The target was a DDE family transposase from Streptomycetaceae, possibly just one domain of it: MFAVELSFTVDRVGVPPSTETVEASVLRNGCGGRTRLEHLRVRRIAQAMFVVAFLAARTAGDASDFARRIGWQVSAELRHLQYIGQRVWTGDDF

The starting binder was a 114-residue nanobody: QVQLVESGGGLVQAGGSLRLSCAASGSISRIIEMGWYRQAPGKQRELVAAIFFFGLIEYADSVKGRFTLSRDNAKNTVYLQMNSLKPEDTAVYYCNVDAGGDYWGQGTQVTVSS

A model of the two together, with the target as the first chain:
Amino acid sequence: MFAVELSFTVDRVGVPPSTETVEASVLRNGCGGRTRLEHLRVRRIAQAMFVVAFLAARTAGDASDFARRIGWQVSAELRHLQYIGQRVWTGDDF
Amino acid sequence: QVQLVESGGGLVQAGGSLRLSCAASGSISRIIEMGWYRQAPGKQRELVAAIFFFGLIEYADSVKGRFTLSRDNAKNTVYLQMNSLKPEDTAVYYCNVDAGGDYWGQGTQVTVSS
């Protein structure tokens, strides 16, 4: 079990997506793979959007690859939201 | 599983302060987020403040600048310092822990008189 943090910046111009819209996009893009998305939470803080998710993955590398792919796919799908990176967290970190 | 013990509620005059605490015990690995929600009579439960395990905090707009959330990682305890209280802050305050699913405290009443 891994936790992943996806980080996005929110454009200052235009109407950025709601946290619910980001959640739906992550769920759509997180289906159908060997890495399973077990749970997620989306929060907006100032000009940033954070997605933290629990993943059932075999390795930290698989979790990282999954998170990177989802981050780019969400940014491609939603206007005014820029993916800037991810972190992978193990059980020792939470 | 996770057990939550809330304390610190009560009756206070407008402009006053209260400090709520919530201690989590049991199987407390994999905590993604801890925080506080509140529910006034006839209203839906709303977020007050929440902290991600990596330290980032979200506040409801209505409490920014008046409430401060903090966490003692050694005790798995969060504190909500509530300053400049208003009658509108009157509600039952619930501790919430997200550990791959939501755990809720029993609630503590906060009443702010004018």
């Amino acid at each position: 079990m891994f936790a992943v943090e996806l980080s996005f910046t929110v454009d200052r111009v235009g109407v950025p997506p709601s946290t619910e819209t980001v959640e739906a996009s992550v769920l759509r893009n997180g289906c159908g793979g060997r890495t399973r998305l077990e749970h997620l939470r989306v929060r907006r803080i100032a000009q940033a959007m954070f997605v933290v998710a629990f993943l059932a993955a075999r390795t930290a590398g698989d979790a990282s690859d999954f998170a990177r792919r989802i981050g780019w796919q969400v940014s491609a799908e939603l206007r005014h939201l820029q993916y800037i990176g991810q972190r992978v967290w193990t059980g020792d970190d939470f | 599983q996770v057990q939550l013990v809330e304390s610190g509620g009560g009756l206070v005059q407008a402009g006053g302060s209260l400090r709520l605490s919530c201690a989590a015990s049991g199987s407390i690995s994999r905590i993604i987020e801890m925080g506080w929600y509140r529910q006034a009579p006839g209203k839906q439960r709303e977020l007050v403040a929440a902290i991600f395990f990596f330290g980032l905090i979200e506040y409801a707009d209505s409490v920014k600048g008046r409430f401060t959330l903090s966490r003692d990682n050694a005790k798995n305890t969060v504190y909500l310092q509530m300053n400049s209280l208003k009658p509108e802050d009157t509600a039952v305050y619930y501790c919430n822990v997200d550990a791959g699913g939501d755990y809720w405290g029993q609630g503590t009443q906060v009443t702010v008189s004018s």

The site lay mostly on the target's strands, where His39, Arg41 and Arg43 sat beside a hydrophobic patch including Val52, Phe54 and Trp89. Residues are numbered sequentially along each chain, without an antibody scheme. Nothing was measured: all structures and outcomes here are computational predictions.

The first variant was D98S, in CDR3, where the aspartate had hydrogen-bonded to the target's His39 and formed a salt bridge with Arg41. Its predicted affinity was about that of the starting design, which remained the running best. Serine hydrogen-bonded to both residues, apparently making up for the lost charge.

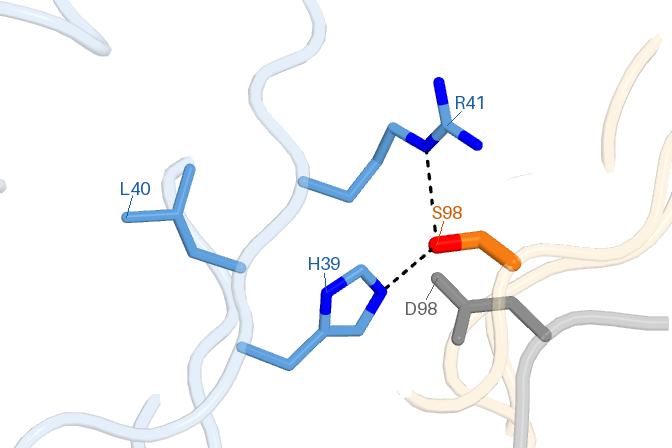
D98S beside the target's His39, Leu40 and Arg41, with the old side chain gray, the new one orange and target residues blue. Each close-up shows one of several predicted models, with close polar atoms joined by dashes; the text follows the consensus of the predictions, so the two can differ.

In A50V/F53A/G101N, the main contact residue replaced was Phe53 of CDR2, which had rested on the target's Trp89, Asp93 and Phe94; the binder's Ala50 and Gly101 had only grazed the target. This binder was predicted to grip less well. No reliable pose emerged. Losing the ring was a plausible cause, though the replacements were not separated.

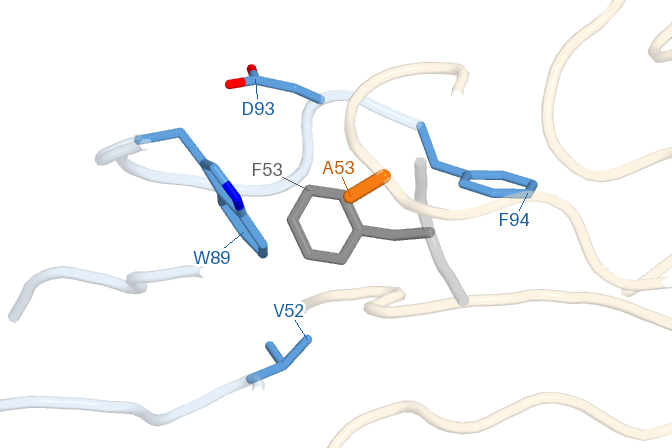
F53A with the target's Val52, Trp89, Asp93 and Phe94.

R30D/I32L/F52L altered three contacts. In CDR1, Arg30 had lain against the target's Met1, Phe54 and Phe94, and Ile32 against its Val52 and Phe54; in CDR2, Phe52 had touched its Arg41, Arg43 and Val52. Binding was expected to be weaker, and the binder could not be placed with confidence. The charge reversal or either reshaped hydrophobic side chain could have been responsible.

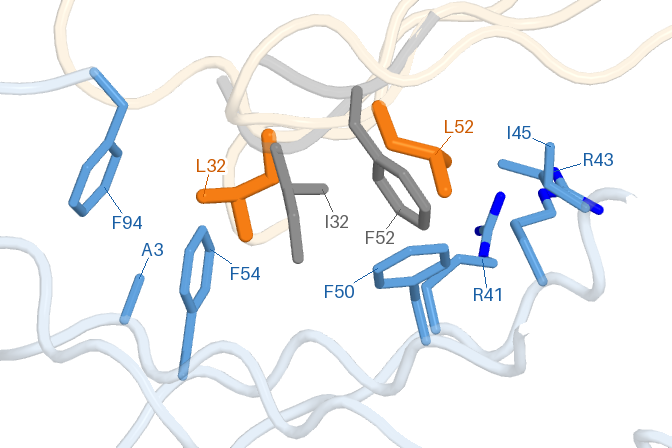
I32L and F52L laid onto the earlier pose, near the target's Arg41, Arg43 and Phe54.

I32F/E33M/D98V put a ring at binder position 32 and replaced two acids, Glu33, which had paired with the target's Arg41 and Arg43, and Asp98. The variant was predicted to bind less avidly than the running best, and its docking was uncertain. Offering greasy side chains to two arginines probably hurt, as may the added bulk.

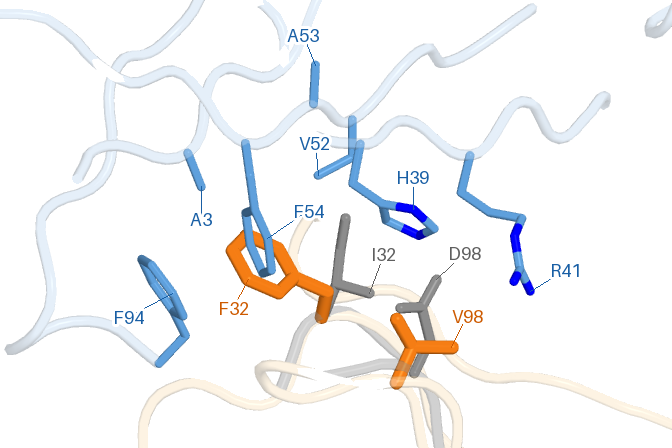
I32F and D98V laid onto the earlier pose, near the target's His39, Arg41, Val52 and Phe54.

F54Y/N96E/D98S combined the serine with replacements of the binder's Phe54, which had contacted the target's Glu5, Val52 and Trp89, and Asn96, which had hardly reached Arg41. With these in place, modelled binding was stronger, and the variant became the running best. Tyr54 kept the ring's contacts and added a hydrogen bond to the target's Glu5, while Glu96 formed a salt bridge with Arg41. Since D98S alone had been neutral, the gain probably came from one or both of these.

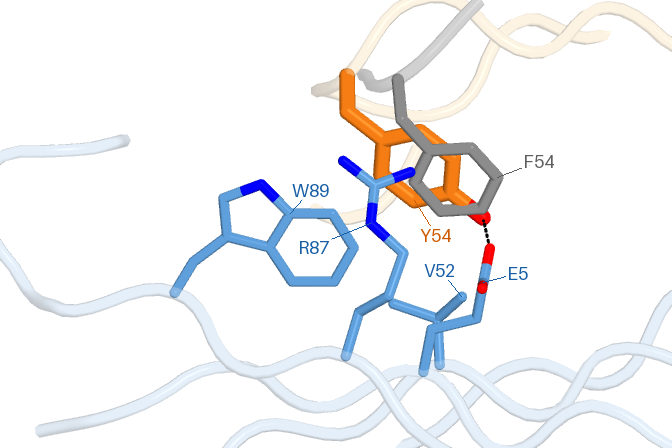
F54Y with the target's Glu5, Val52, Arg87 and Trp89.

F53Y added a hydroxyl to the neighboring ring, which by then sat among the target's Ala3, Val52, Trp89 and Phe94. Predicted affinity was far lower than that of the running best, with no dependable pose. These nonpolar surroundings probably offered the hydroxyl neither room nor a partner.

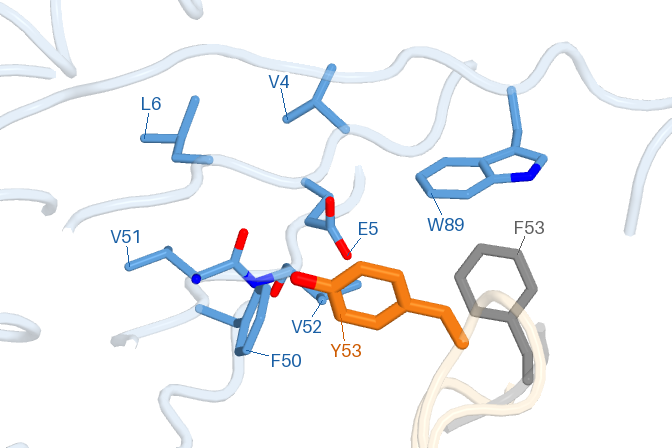
F53Y laid onto the earlier pose, near the target's Glu5, Val52 and Trp89.

G100P replaced a CDR3 glycine that had just brushed the target's His39. The binder was predicted to grip about as well as before, and the replacement was not kept. Proline touched the target's Phe54, and the backbone of the binder's Ala99 hydrogen-bonded to His39, but these contacts evidently added little.

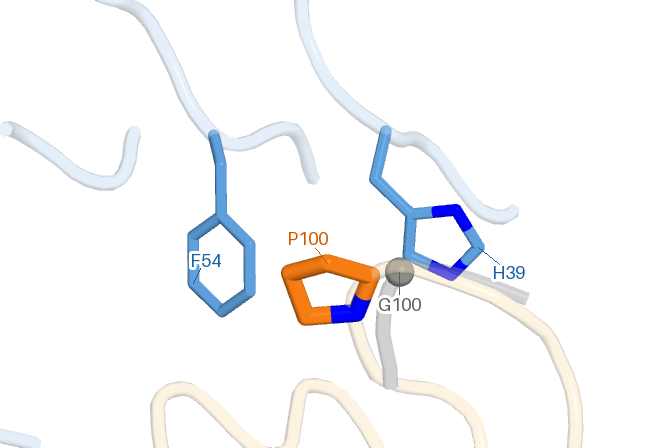
G100P with the target's His39 and Phe54.

Y54G/E96D/G101S removed the tyrosine facing the target's Glu5, Val52 and Trp89, shortened the acid paired with Arg41, and replaced a glycine at the edge of His39. Binding was expected to be much weaker, and no convincing complex formed in the model. Losing a whole ring seemed the likeliest cause, though aspartate may also have fallen short of the arginine.

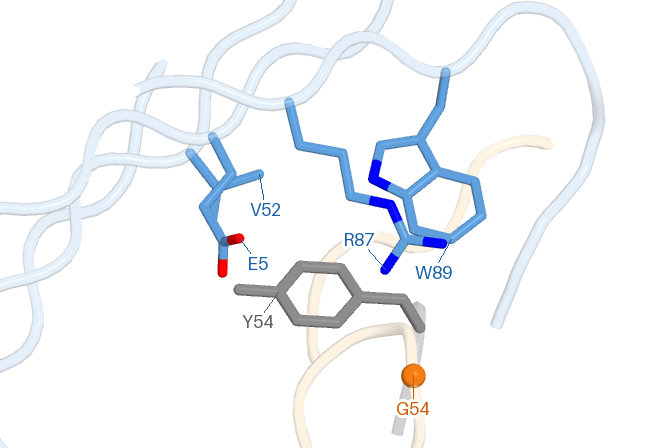
Y54G with the target's Glu5, Val52, Arg87 and Trp89.

F52Y changed only the ring lying against the target's Arg41, Arg43 and Val52. This binder was predicted to bind less avidly than the running best, and its position was unresolved. Together with the earlier leucine variant, that suggested a space fitted to phenylalanine.

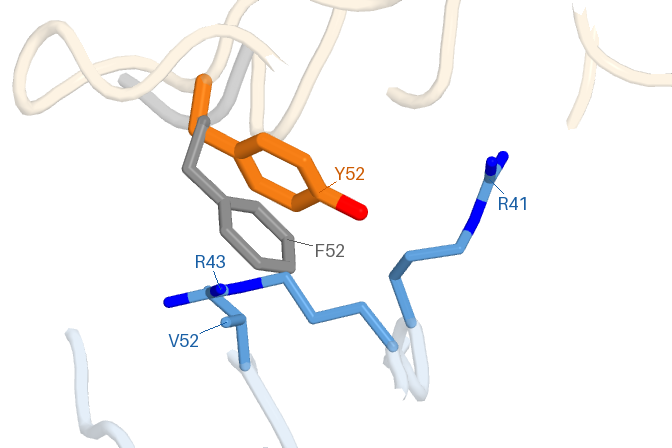
F52Y with the target's Arg41, Arg43 and Val52.

I32W/A99G/G101L enlarged the isoleucine, by then contacting the target's His39, Leu40, Val52, Ala53 and Phe54, and replaced two CDR3 residues that scarcely met His39. Modelled binding was far weaker, without a trustworthy pose. Tryptophan may not have fitted, although the loop changes could have contributed.

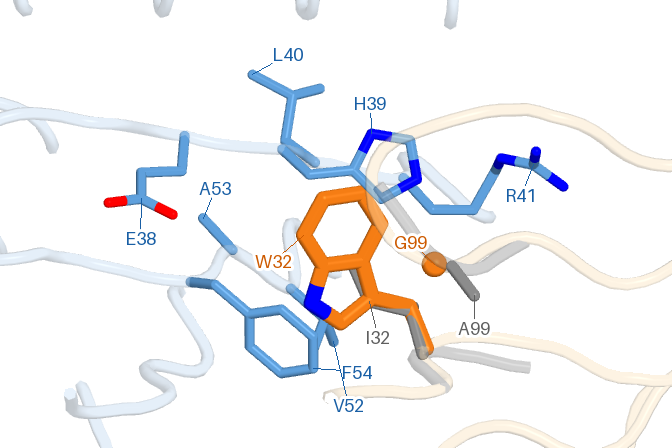
I32W and A99G laid onto the earlier pose, near the target's His39, Leu40, Val52 and Phe54.

E58N replaced a CDR2 glutamate that had touched the target's Ile45 and formed a salt bridge with Arg43. Predicted affinity was far higher, and this became the running best. Asn58 kept only the Ile45 contact, so the contacts did not explain the gain. Perhaps the arginine, already paired with the binder's Glu33, did not repay the cost of desolvating a second acid.

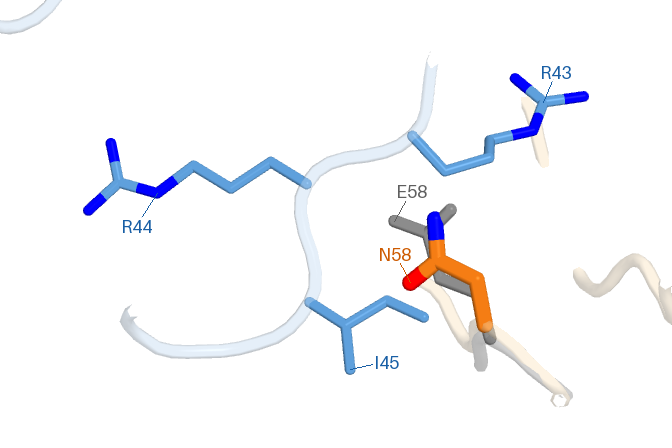
E58N with the target's Arg43, Arg44 and Ile45.

I32F/Y54A/N58E put a ring in place of the closely surrounded isoleucine, trimmed the tyrosine bonded to the target's Glu5, and restored glutamate beside its Ile45. The predicted grip was much worse, and the binder found no settled position. Undoing E58N presumably cost something, but the blame could not be apportioned.

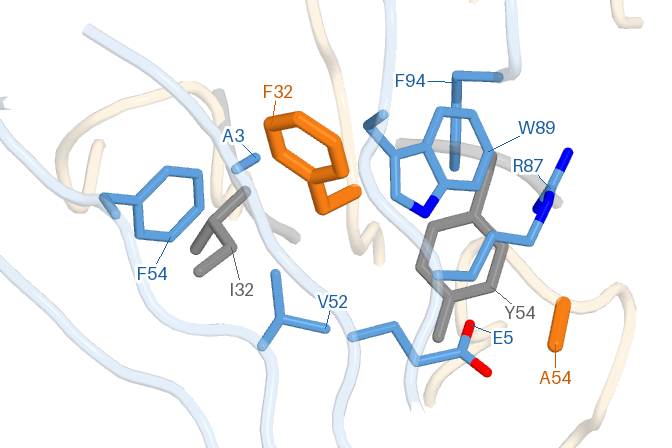
I32F and Y54A with the target's Glu5, Val52, Phe54 and Trp89.

I32Y changed that isoleucine alone, which had been touching the target's His39 through Arg41 and Val52 through Phe54. Binding was expected to be far weaker, and no pose was well supported. A large ring apparently did not suit this niche between two strands, consistent with the phenylalanine and tryptophan variants.

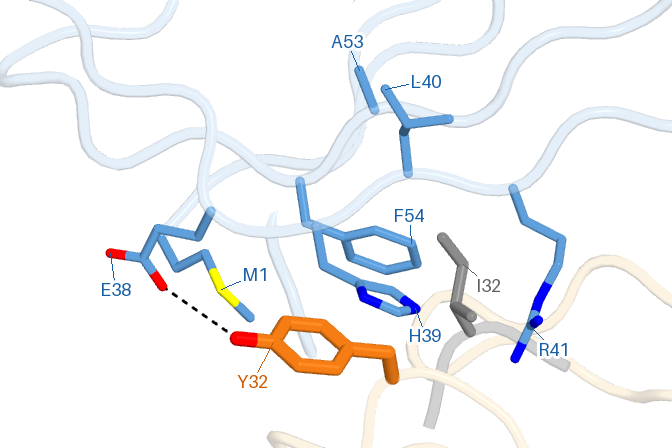
I32Y with the target's His39, Leu40, Arg41, Ala53 and Phe54.

S29R/G100P/D102E replaced a CDR1 serine with no lasting target contact, the glycine near the target's His39, and a CDR3 aspartate paired with Arg41. The variant was predicted to bind much more avidly and became the running best. Arg29 formed a salt bridge with the target's Asp92, Pro100 rested on His39, and Glu102 made no persistent contact. The binder's Arg30 left the target's Phe94, gaining a salt bridge with Glu38 and a backbone hydrogen bond with His39, while the binder's Ser98 lost its bond to that histidine. The new CDR1 charge pairs offered a plausible explanation, but only G100P had been tried alone, with little effect on an earlier design.

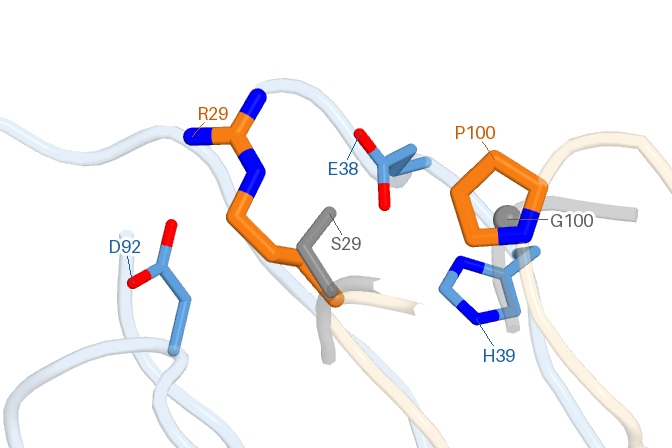
S29R and G100P with the target's Glu38, His39 and Asp92.

I31N/I32L/N58I replaced an isoleucine that skimmed the target's Phe54, its well-packed neighbor, and the asparagine against the target's Ile45. Modelled binding was far weaker than for the running best, and the arrangement was uncertain. Leucine's different branching may have mattered, but it was never tried alone.

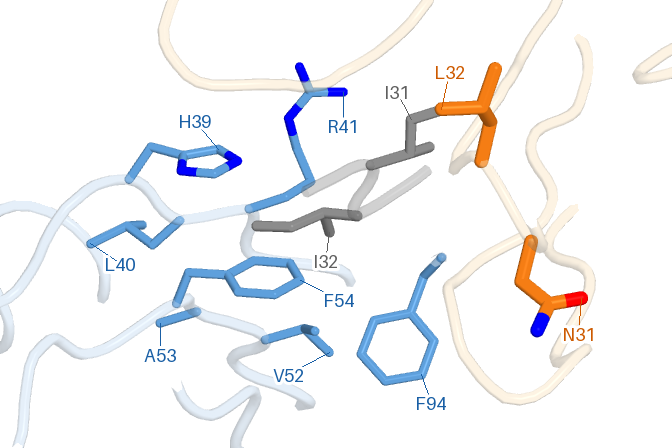
I32L and I31N laid onto the earlier pose, near the target's His39, Val52 and Phe54.

R30I replaced an arginine that by then formed salt bridges with the target's Glu38 and Asp92 and lay against its Met1 and Phe54. Predicted affinity was far lower, with no credible pose. Like the aspartate tried earlier, isoleucine lacked both the reach and the positive charge that this position seemed to need.

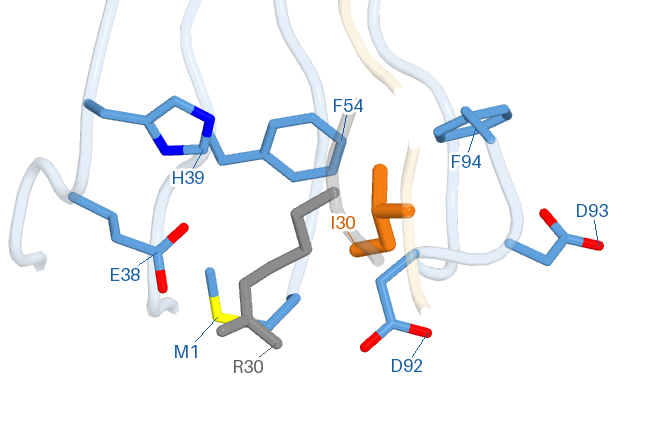
R30I laid onto the earlier pose, near the target's Met1, Glu38, Phe54 and Asp92.

I32Q put a polar side chain where isoleucine had contacted the target's His39, Leu40, Val52, Ala53 and Phe54. The binder was predicted to grip far worse and could not be docked reliably. Burying an amide was probably costly, and since hydrophobic replacements had also appeared only in poorer variants, shape likely mattered too.

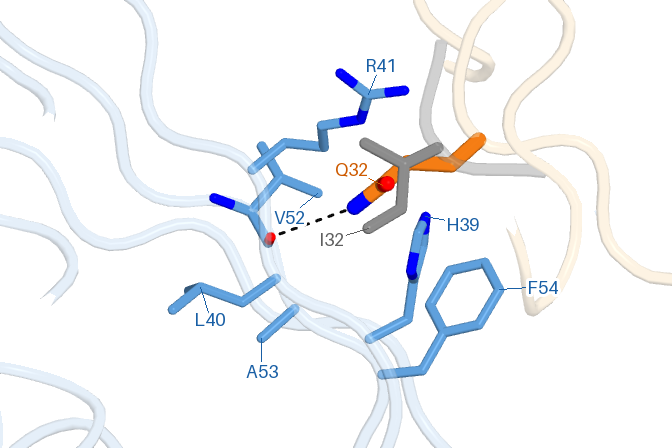
I32Q with the target's His39, Leu40, Val52, Ala53 and Phe54.

The overall best carried S29R/F54Y/E58N/N96E/D98S/G100P/D102E, had a confidently modelled interface, and was predicted to bind far better than the starting design: QVQLVESGGGLVQAGGSLRLSCAASGSIRRIIEMGWYRQAPGKQRELVAAIFFYGLINYADSVKGRFTLSRDNAKNTVYLQMNSLKPEDTAVYYCEVSAPGEYWGQGTQVTVSS

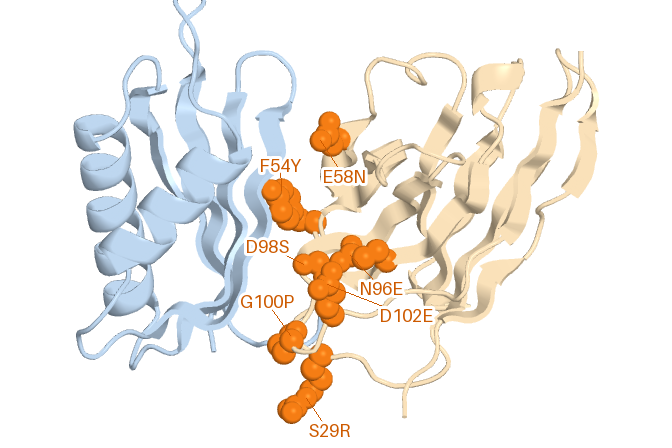
The final complex, with the target pale blue, the binder pale orange and side chains that differ from the start as orange spheres.

The predictions favored a closely fitted hydrophobic center on the binder: isoleucine at 32, phenylalanine at 52 and 53, and a ring at 54, where tyrosine could bond to the target's Glu5. Around it they favored matched charges, with the binder's Arg29 and Arg30 facing the target's Asp92 and Glu38, and its Glu33 and Glu96 facing the target's arginine pair. More acid was not always better: binder position 58 preferred asparagine to glutamate, and serine sufficed at 98. The changes to avoid were bulky or polar residues at 32, hydroxyls at 52 or 53, and loss of Arg30, and probably also removal of the ring at 53 or 54, though that was tried only in combination.